The target is the NAD-dependent DNA ligase LigA from Polynucleobacter.

Target sequence: MAVTKKQTLEELKQLEKKYESLVWYARKSPEQIATFPRLQDAIDRVEQQYPNETADLRSARTGDWSHGFNSGMLAATRLAQELMKFEPEVAYVNFPDLMT

Starting nanobody, numbered sequentially along the chain: QVQLQESGGGLVQAGGSLRLSCAASGSISNILAMGWYRQAPGKQRELVAAIFPFDITEYANSVKGRFTISRDNAANTVYLQMNSLKPEDTAVYYCNVVLDLDSGRNVDYWGQGTQVTVSS

Backbone model:
Amino acid sequence: MAVTKKQTLEELKQLEKKYESLVWYARKSPEQIATFPRLQDAIDRVEQQYPNETADLRSARTGDWSHGFNSGMLAATRLAQELMKFEPEVAYVNFPDLMT
Amino acid sequence: QVQLQESGGGLVQAGGSLRLSCAASGSISNILAMGWYRQAPGKQRELVAAIFPFDITEYANSVKGRFTISRDNAANTVYLQMNSLKPEDTAVYYCNVVLDLDSGRNVDYWGQGTQVTVSS
Repeated sequence: MAVTKKQTLEELKQLEKKYESLVWYARKSPEQIATFPRLQDAIDRVEQQYPNETADLRSARTGDWSHGFNSGMLAATRLAQELMKFEPEVAYVNFPDLMT
Repeated sequence: QVQLQESGGGLVQAGGSLRLSCAASGSISNILAMGWYRQAPGKQRELVAAIFPFDITEYANSVKGRFTISRDNAANTVYLQMNSLKPEDTAVYYCNVVLDLDSGRNVDYWGQGTQVTVSS
């Protein structure tokens, strides 16, 4: 199975968008929302798009671990995109094929 | 510290268009909001347009339908497309960036301002 560099970068960008949204979400405070009420619209969008992940962030039991995980995933996703600049345009036999 | 570089102001005839740019550089972490304010002589600075994460936007009523705010997240740059300009749009336009500090506090940065003059 062939996996293109363009397809891989697109998937990494979607993951980056996800973890950026969740890291952003975890950092919002009531004071910030009071200052900029339109932030509630953005908060609502993240909750609608990632209902399980935001619920984990709101939980006292799992919130700190979830924020740490999301922050690490964001950093790793950004690093992977930088490393992809040195990959061939098409890969034919690699571990991504084994994961399907 | 954040530095803001504004550009795109100038003199234009009524009905014309201008595009303002504001590039943010320096120690940029989490941007809470970016936007444009304007101040005409003898008046208070007023919000023109703001953009929040996920492309949530806000506009002053006087500019809705004529102005469009947008951003390039990769370049930390915000744009204001100003169409159908009127003499009452004449003002100094200021770029504003609000950062979300780790403590949950905000800090505002302001550009030096760019003059927009709309002649009749």

The structures and effects described here come from a structural model, so they are plausible predictions that no measurement has verified.

## Round 1: Phe52Lys and Glu58Asp

When Phe52Lys and Glu58Asp are introduced into the binder's CDR2, the complex is predicted to be weaker. One substitution trades an aromatic ring for a positive charge, and the other shortens an acidic side chain. Neither design docks convincingly, so contacts cannot explain the drop. The starting design remains the incumbent, the best so far.

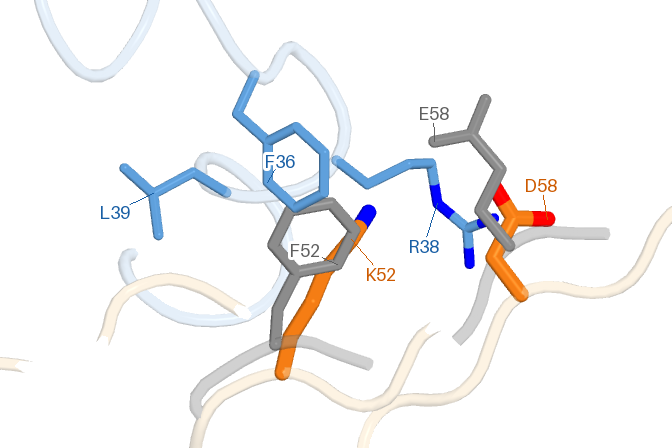
Phe52Lys and Glu58Asp, with old side chains in gray, new ones in orange, and target Phe36, Arg38 and Leu39 in blue. Only one of the repeated predictions is pictured each time, with dashes for its possible hydrogen bonds; the discussion ignores those that don't recur across predictions.

## Round 2: Ile56Lys

Variant Ile56Lys is modelled as affinity-lowering and is dropped. There is still no reliable binding geometry to inspect, though the result suggests that this CDR2 position prefers a hydrophobic side chain to a long, charged one.

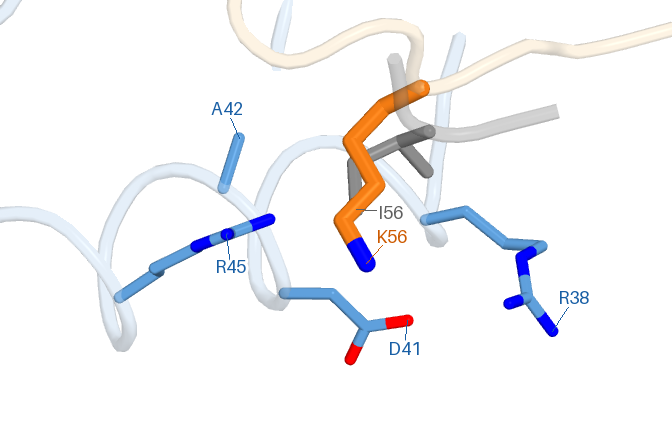
Ile56Lys beside target Arg38, Asp41, Ala42 and Arg45.

## Round 3: Val98Ile

For Val98Ile, in CDR3, the prediction is essentially no change from the incumbent. The side chain gains a carbon while staying branched and hydrophobic, and the binder's placement remains uncertain. Val98 stays.

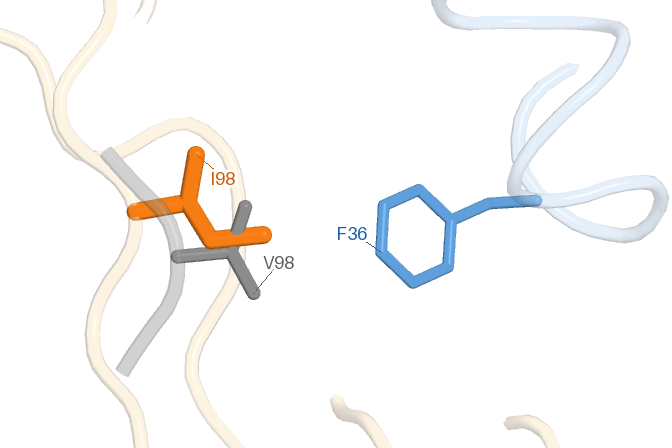
Val98Ile with target Phe36.

## Round 4: Leu32Ile

There is reason to expect that Leu32Ile leaves binding about the same. Moving the branch point of this CDR1 side chain does not settle the binder onto the target, and the incumbent keeps its leucine.

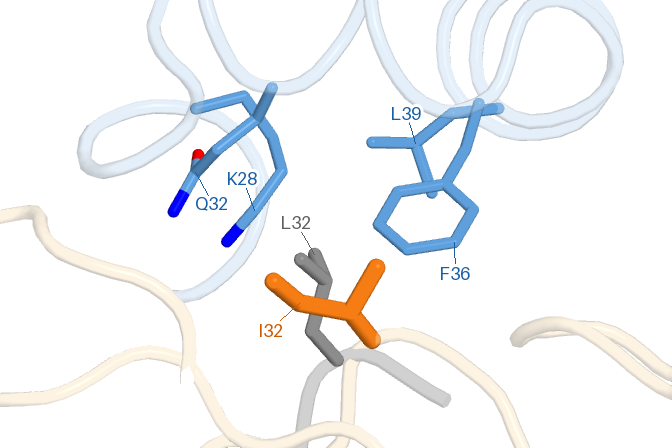
Leu32Ile with target Lys28, Gln32, Phe36 and Leu39.

## Round 5: Phe54Met and Ile56Val

All told, the variant with Phe54Met and Ile56Val is predicted to bind far more strongly, and it becomes the incumbent. The binder now has a well-defined position, with CDR2 against a target helix. Met54 lies against target Arg45, Val46 and Gln49 and makes a backbone hydrogen bond to Arg45. Val56 nestles among target Arg38, Asp41, Ala42 and Arg45.

Although several of these target residues are charged, their carbon stems offer nonpolar surface. A flexible methionine and a compact valine may fit it better than their bulkier predecessors, but this round cannot divide the credit.

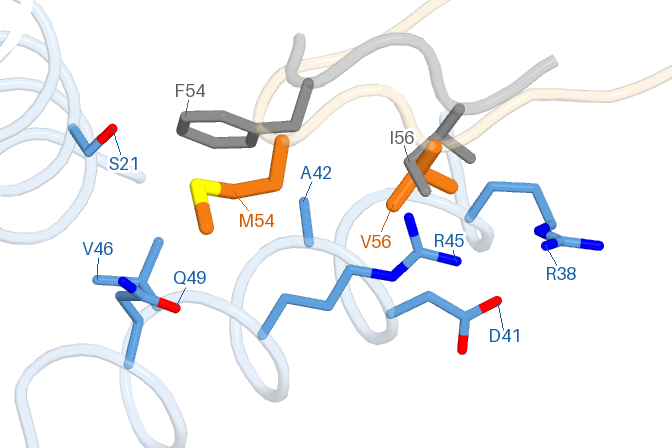
Phe54Met and Ile56Val with target Arg38, Asp41, Ala42, Arg45, Val46 and Gln49.

## Round 6: Leu32Asp

When Leu32Asp is introduced, the modelled complex is weaker. The binder's leucine sits against target Trp24, Gln32, Phe36 and Leu39. Aspartate exchanges that packing for a hydrogen bond to Trp24 and a salt bridge to target Lys28, which also pairs with binder Asp100. These polar links apparently cannot repay the loss of cover on a largely hydrophobic patch, so Leu32 stays.

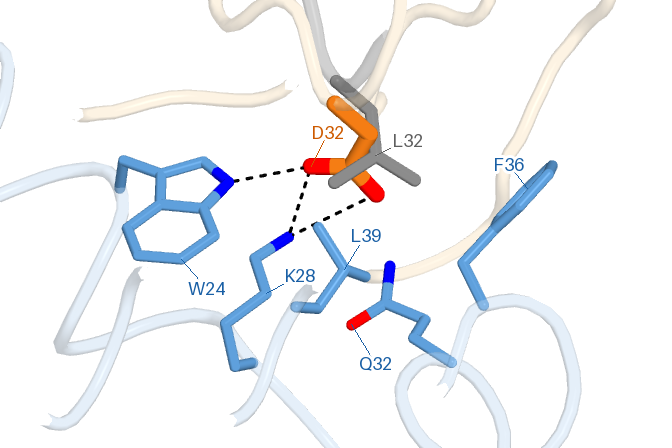
Leu32Asp among target Trp24, Lys28, Gln32, Phe36 and Leu39.

## Round 7: Ile31Tyr and Met54Phe

The variant carrying Ile31Tyr and Met54Phe is computed to be affinity-lowering. In CDR1, Ile31 has no lasting contact, whereas Tyr31 makes a backbone hydrogen bond to target Trp24. Phe54 keeps methionine's contacts with target Arg45 and Val46, gives up Gln49, and reaches Ser21, Trp24 and Ala42.

The cost may lie elsewhere: despite some new contacts nearby, binder Leu32 comes away from target Trp24, Phe36 and Leu39. Neither substitution is kept.

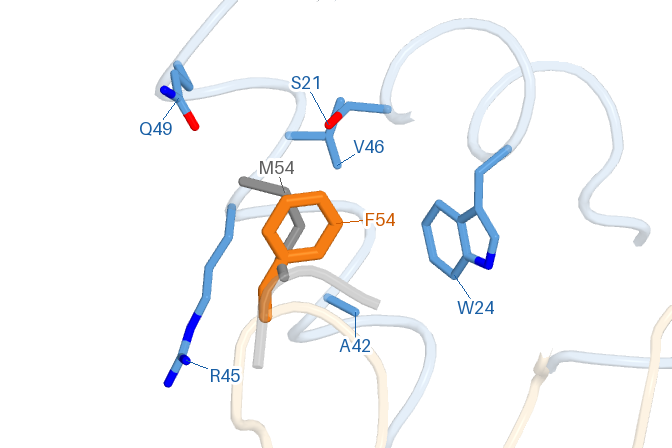
Met54Phe with target Ser21, Trp24, Ala42, Arg45, Val46 and Gln49.

## Round 8: Phe52His and Asp102Leu

For Phe52His with Asp102Leu, the prediction is a regression from the incumbent. The smaller, more polar histidine still meets target Phe36 and Leu39 but loses Arg38. In CDR3, Leu102 offers only a backbone hydrogen bond to target Arg27, where aspartate forms a salt bridge. Either loss could matter, and the pair is set aside.

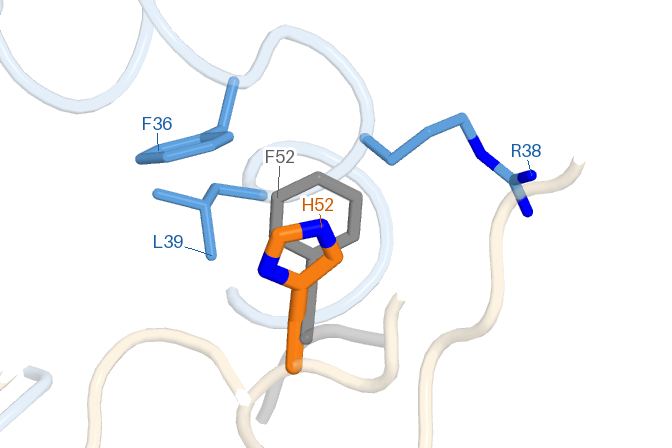
Phe52His beside target Phe36, Arg38 and Leu39.

## Round 9: Phe52Tyr and Met54Trp

There is reason to expect that Phe52Tyr with Met54Trp makes binding far weaker. In the incumbent, these positions cover target residues from Phe36 to Gln49, but with both enlarged the binder cannot be placed reliably. Crowding is a possible cause, though there are no contacts to show which substitution is responsible. The incumbent stands.

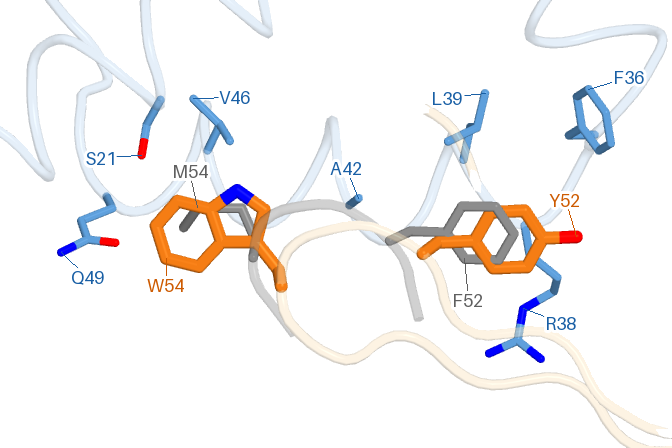
Phe52Tyr and Met54Trp with target Phe36, Arg38, Leu39, Ala42, Val46 and Gln49.

## Round 10: Thr57Val and Asp100Trp

All told, the variant with Thr57Val and Asp100Trp is expected to bind more strongly, and both are carried forward. Binder position 57 keeps its backbone hydrogen bond to target Arg38.

The visible change is in CDR3. Asp100 holds target Arg27 through a salt bridge and a backbone hydrogen bond, and also hydrogen-bonds to Gln32. Trp100 instead rests on target Val23, Trp24 and Arg27. Binder Leu101 loses its backbone bond to Arg27, while binder Asn30 gains one to target Glu20. Burying nonpolar surface under the large ring plausibly outweighs the lost polar links, although Val57 may contribute.

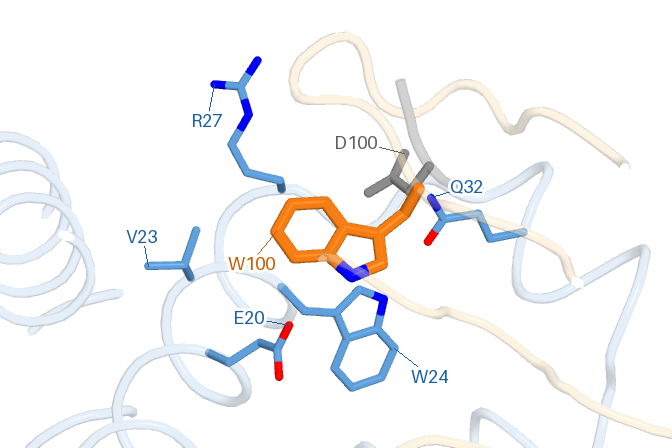
Asp100Trp with target Glu20, Val23, Trp24, Arg27 and Gln32.

## Round 11: Ile31Pro and Val56Ile

When Ile31Pro and Val56Ile are introduced, the predicted complex is far weaker, and both are discarded. Pro31 loses isoleucine's glancing contact with target Glu20, and Ile56 no longer lies against target Arg45. Their binder neighbors Asn30 and Asp55 lose backbone hydrogen bonds to those same residues, and Trp100 leaves target Val23. Proline may distort CDR1, while isoleucine's extra carbon may nudge CDR2 off the helix.

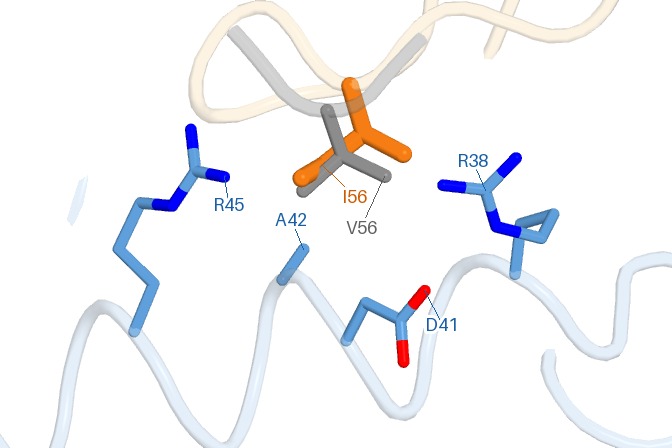
Val56Ile beside target Arg38, Asp41, Ala42 and Arg45.

## Round 12: Val56Thr and Asp102Lys

The variant with Val56Thr and Asp102Lys is modelled as sharply affinity-lowering. Threonine puts a hydroxyl where valine fits against the target helix around Ala42. Lysine reverses the charge of a residue that makes a backbone hydrogen bond to the target's positive Arg27. Both could be unfavorable, but the variant has no dependable geometry to confirm either idea, and it is dropped.

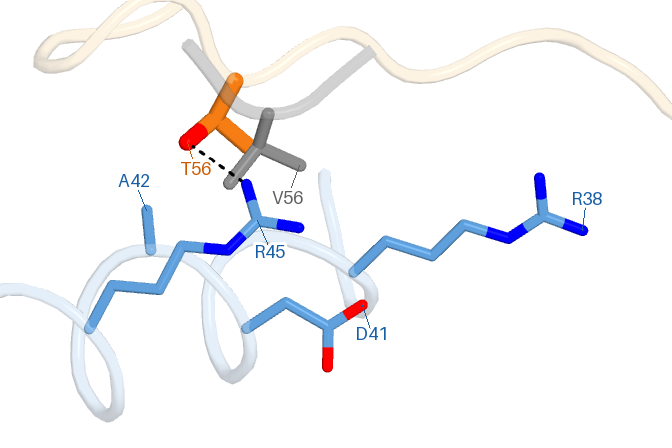
Val56Thr with target Arg38, Asp41, Ala42 and Arg45.

## Round 13: Ser29Thr and Gly104Glu

For Ser29Thr with Gly104Glu, the computed result is a step back from the incumbent. Binder Ser29, in CDR1, only grazes target Glu20 and Arg78, and threonine grazes Arg78 alone. In CDR3, Gly104 makes backbone hydrogen bonds to the target's own Ser29 and Gln32, while glutamate makes no persistent contact. That looks like the larger loss, though the two are not separated here. Neither is kept.

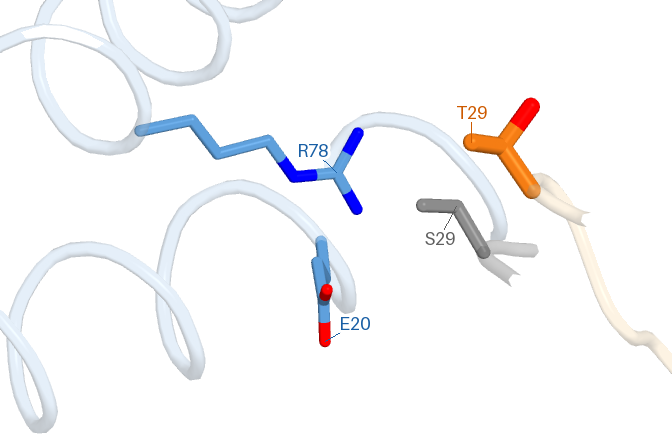
Ser29Thr near target Glu20 and Arg78.

## Round 14: Pro53Phe and Val57Gln

There is reason to expect that Pro53Phe with Val57Gln makes binding weaker. Gln57 preserves the backbone bond to target Arg38. Pro53 touches target Trp24 and Leu39, whereas phenylalanine keeps Trp24 and trades Leu39 for Ser21 and Val46.

Around it, binder Leu32 loses target Gln32, Met54 loses target Gln49, and Asp55 loses its salt bridge to target Lys17. The compact proline may hold CDR2 in a shape that serves its neighbors. The incumbent is unchanged.

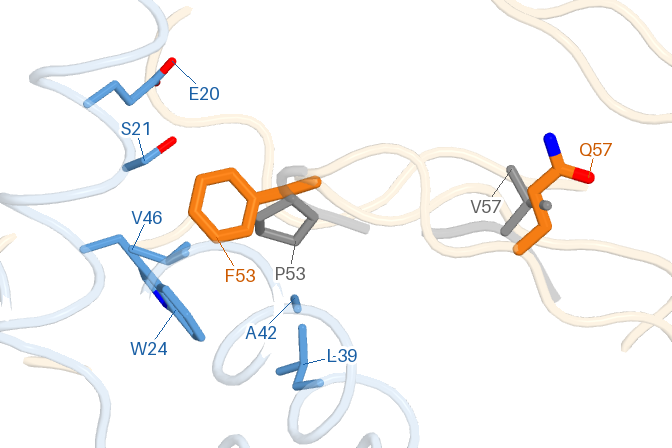
Pro53Phe and Val57Gln with target Glu20, Ser21, Trp24, Leu39, Ala42 and Val46.

## Round 15: Phe52Tyr

All told, the Phe52Tyr variant is predicted to bind more strongly and becomes the incumbent. Tyrosine covers target Phe36, Arg38 and Leu39 just as phenylalanine does, with no new hydrogen bond to the target. The benefit may come from subtly better seating, since binder Ala33 now reaches Phe36 and Pro53 reaches target Ala42.

This points to Met54Trp as the likelier problem in round 9, although the binder has changed since then. A useful substitution can be hidden by its partner.

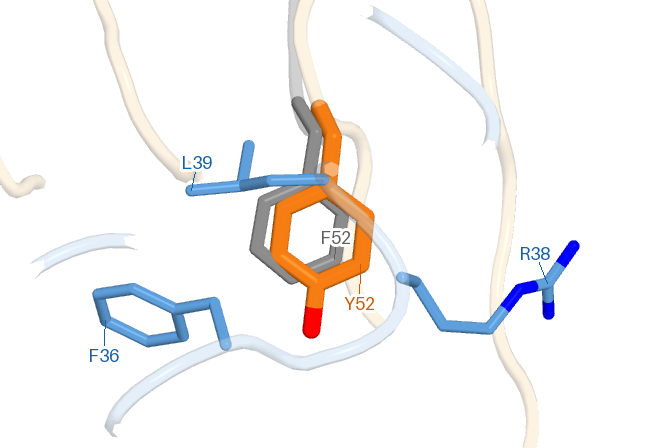
Phe52Tyr beside target Phe36, Arg38 and Leu39.

## Round 16: Leu32Asn and Tyr52Asp

When Leu32Asn and Tyr52Asp are introduced, the computed complex is far weaker. The binder shifts and finds new polar partners: Asn32 hydrogen-bonds to target Arg27, Lys28 and Gln32, while Asp52 hydrogen-bonds to target Trp24 and pairs with Lys28.

However, the leucine's packing is gone, a charge now lies against target Phe36 and Leu39, and binder Asn30 lets go of target Glu20 and Arg78. As in round 6, polar bonds seem a poor exchange for hydrophobic cover, and the incumbent stands.

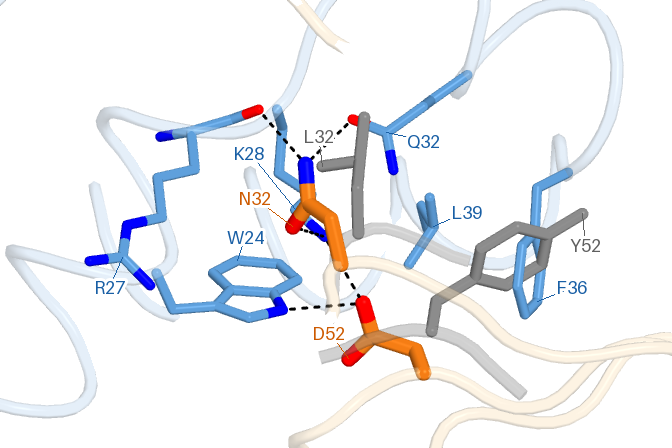
Leu32Asn and Tyr52Asp, with the old binder overlaid on the new pose, among target Trp24, Arg27, Lys28, Gln32, Phe36 and Leu39.

## Round 17: Gly104Leu

Variant Gly104Leu is predicted to be strongly affinity-lowering. In this incumbent Gly104 only brushes target Gln32. Leucine makes no stable contact, and binder Pro53 loses target Ala42. Such small changes do not explain so large a drop. Taken with round 13, the result suggests that CDR3 needs glycine's small size or backbone freedom here, and glycine stays.

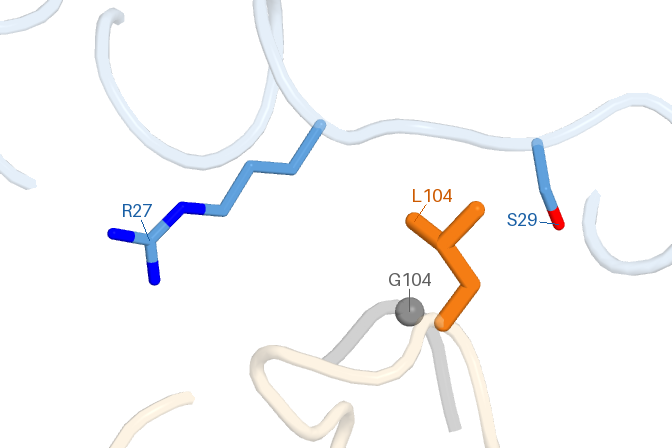
Gly104Leu near target Arg27 and Ser29.

## Round 18: Leu32Met and Asn106Thr

For Leu32Met with Asn106Thr, the prediction is a large regression. Met32 retains target Gln32 and Phe36 but loses Trp24 and Leu39. In CDR3, Thr106 touches Phe36 in place of asparagine's hydrogen bond to Gln32. The binder also moves, bringing Met54 onto target Ser21 and Trp24 and parting Asn30 from target Glu20 and Arg78. Shape may matter as well as hydrophobicity at position 32, though Asn106Thr could share the blame. Both are rejected.

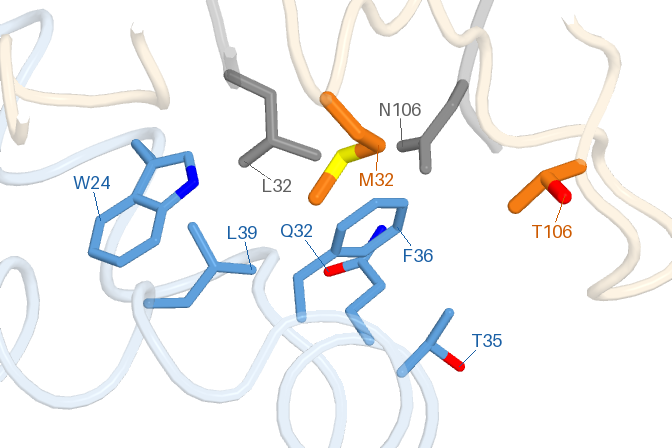
Leu32Met and Asn106Thr with target Trp24, Gln32, Thr35, Phe36 and Leu39.

## Round 19: Asn30Gly and Trp100Asp

There is reason to expect that Asn30Gly with Trp100Asp makes binding far weaker. Gly30 gives up the hydrogen bonds to target Glu20 and Arg78 and merely skims Arg27. Asp100 recovers its links to target Arg27 and Gln32 but forfeits tryptophan's packing against Val23 and Trp24. Binder Ala33 and Pro53 also lose the contacts gained in round 15. The result fits round 10 without isolating tryptophan's role, and neither substitution is kept.

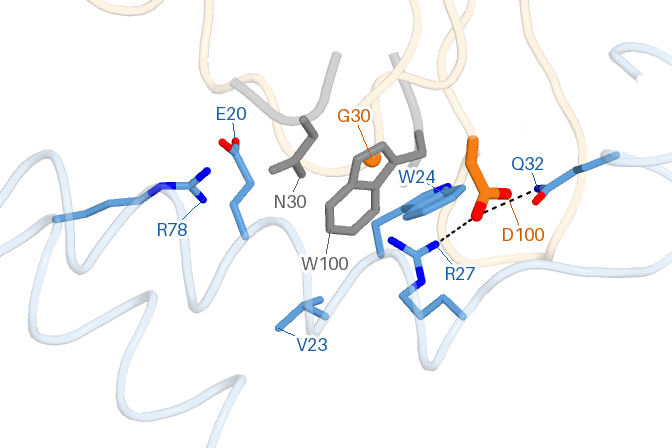
Asn30Gly and Trp100Asp with target Glu20, Val23, Trp24, Arg27, Gln32 and Arg78.

## What this target wants

The best design carries Phe52Tyr, Phe54Met, Ile56Val, Thr57Val and Asp100Trp, and is predicted to bind far more strongly than the start, with a well-defined interface.

Final sequence: QVQLQESGGGLVQAGGSLRLSCAASGSISNILAMGWYRQAPGKQRELVAAIYPMDVVEYANSVKGRFTISRDNAANTVYLQMNSLKPEDTAVYYCNVVLWLDSGRNVDYWGQGTQVTVSS

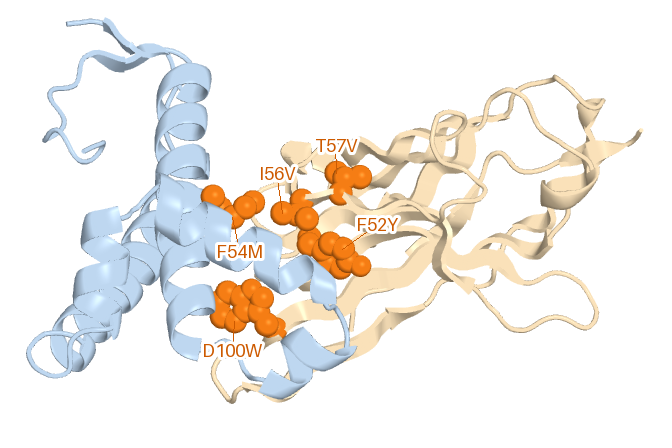
The final complex, with the target in pale blue, the binder in pale orange, and side chains that differ from the start as orange spheres.

The predictions favor closely fitted hydrophobic cover on a mostly helical site. Binder Leu32, Ala33, Tyr52, Pro53 and Val98 share the patch formed by target Trp24, Phe36 and Leu39, and a large aromatic at position 100 extends the cover to target Val23. Along the target helix from Arg38 to Gln49, the favored pairing is a flexible methionine at 54 and a small, nonpolar valine at 56, with binder Glu58 also resting against Arg38.

Polar contacts surround this core. Binder Asn30 bonds to target Glu20 and Arg78, Asp55 pairs with target Lys17, and Asn106 bonds to target Gln32. Backbone hydrogen bonds tie CDR2 to target Arg38 and Arg45.

The predictions argue against aspartate at binder position 32, lysine at 56, and replacing the glycine at 104. Less directly, because the substitutions come in pairs, they disfavor charges at 52, large rings at 53 or 54, and proline at 31. Above all, they favor keeping the hydrophobic patch covered over trading that cover for salt bridges and hydrogen bonds.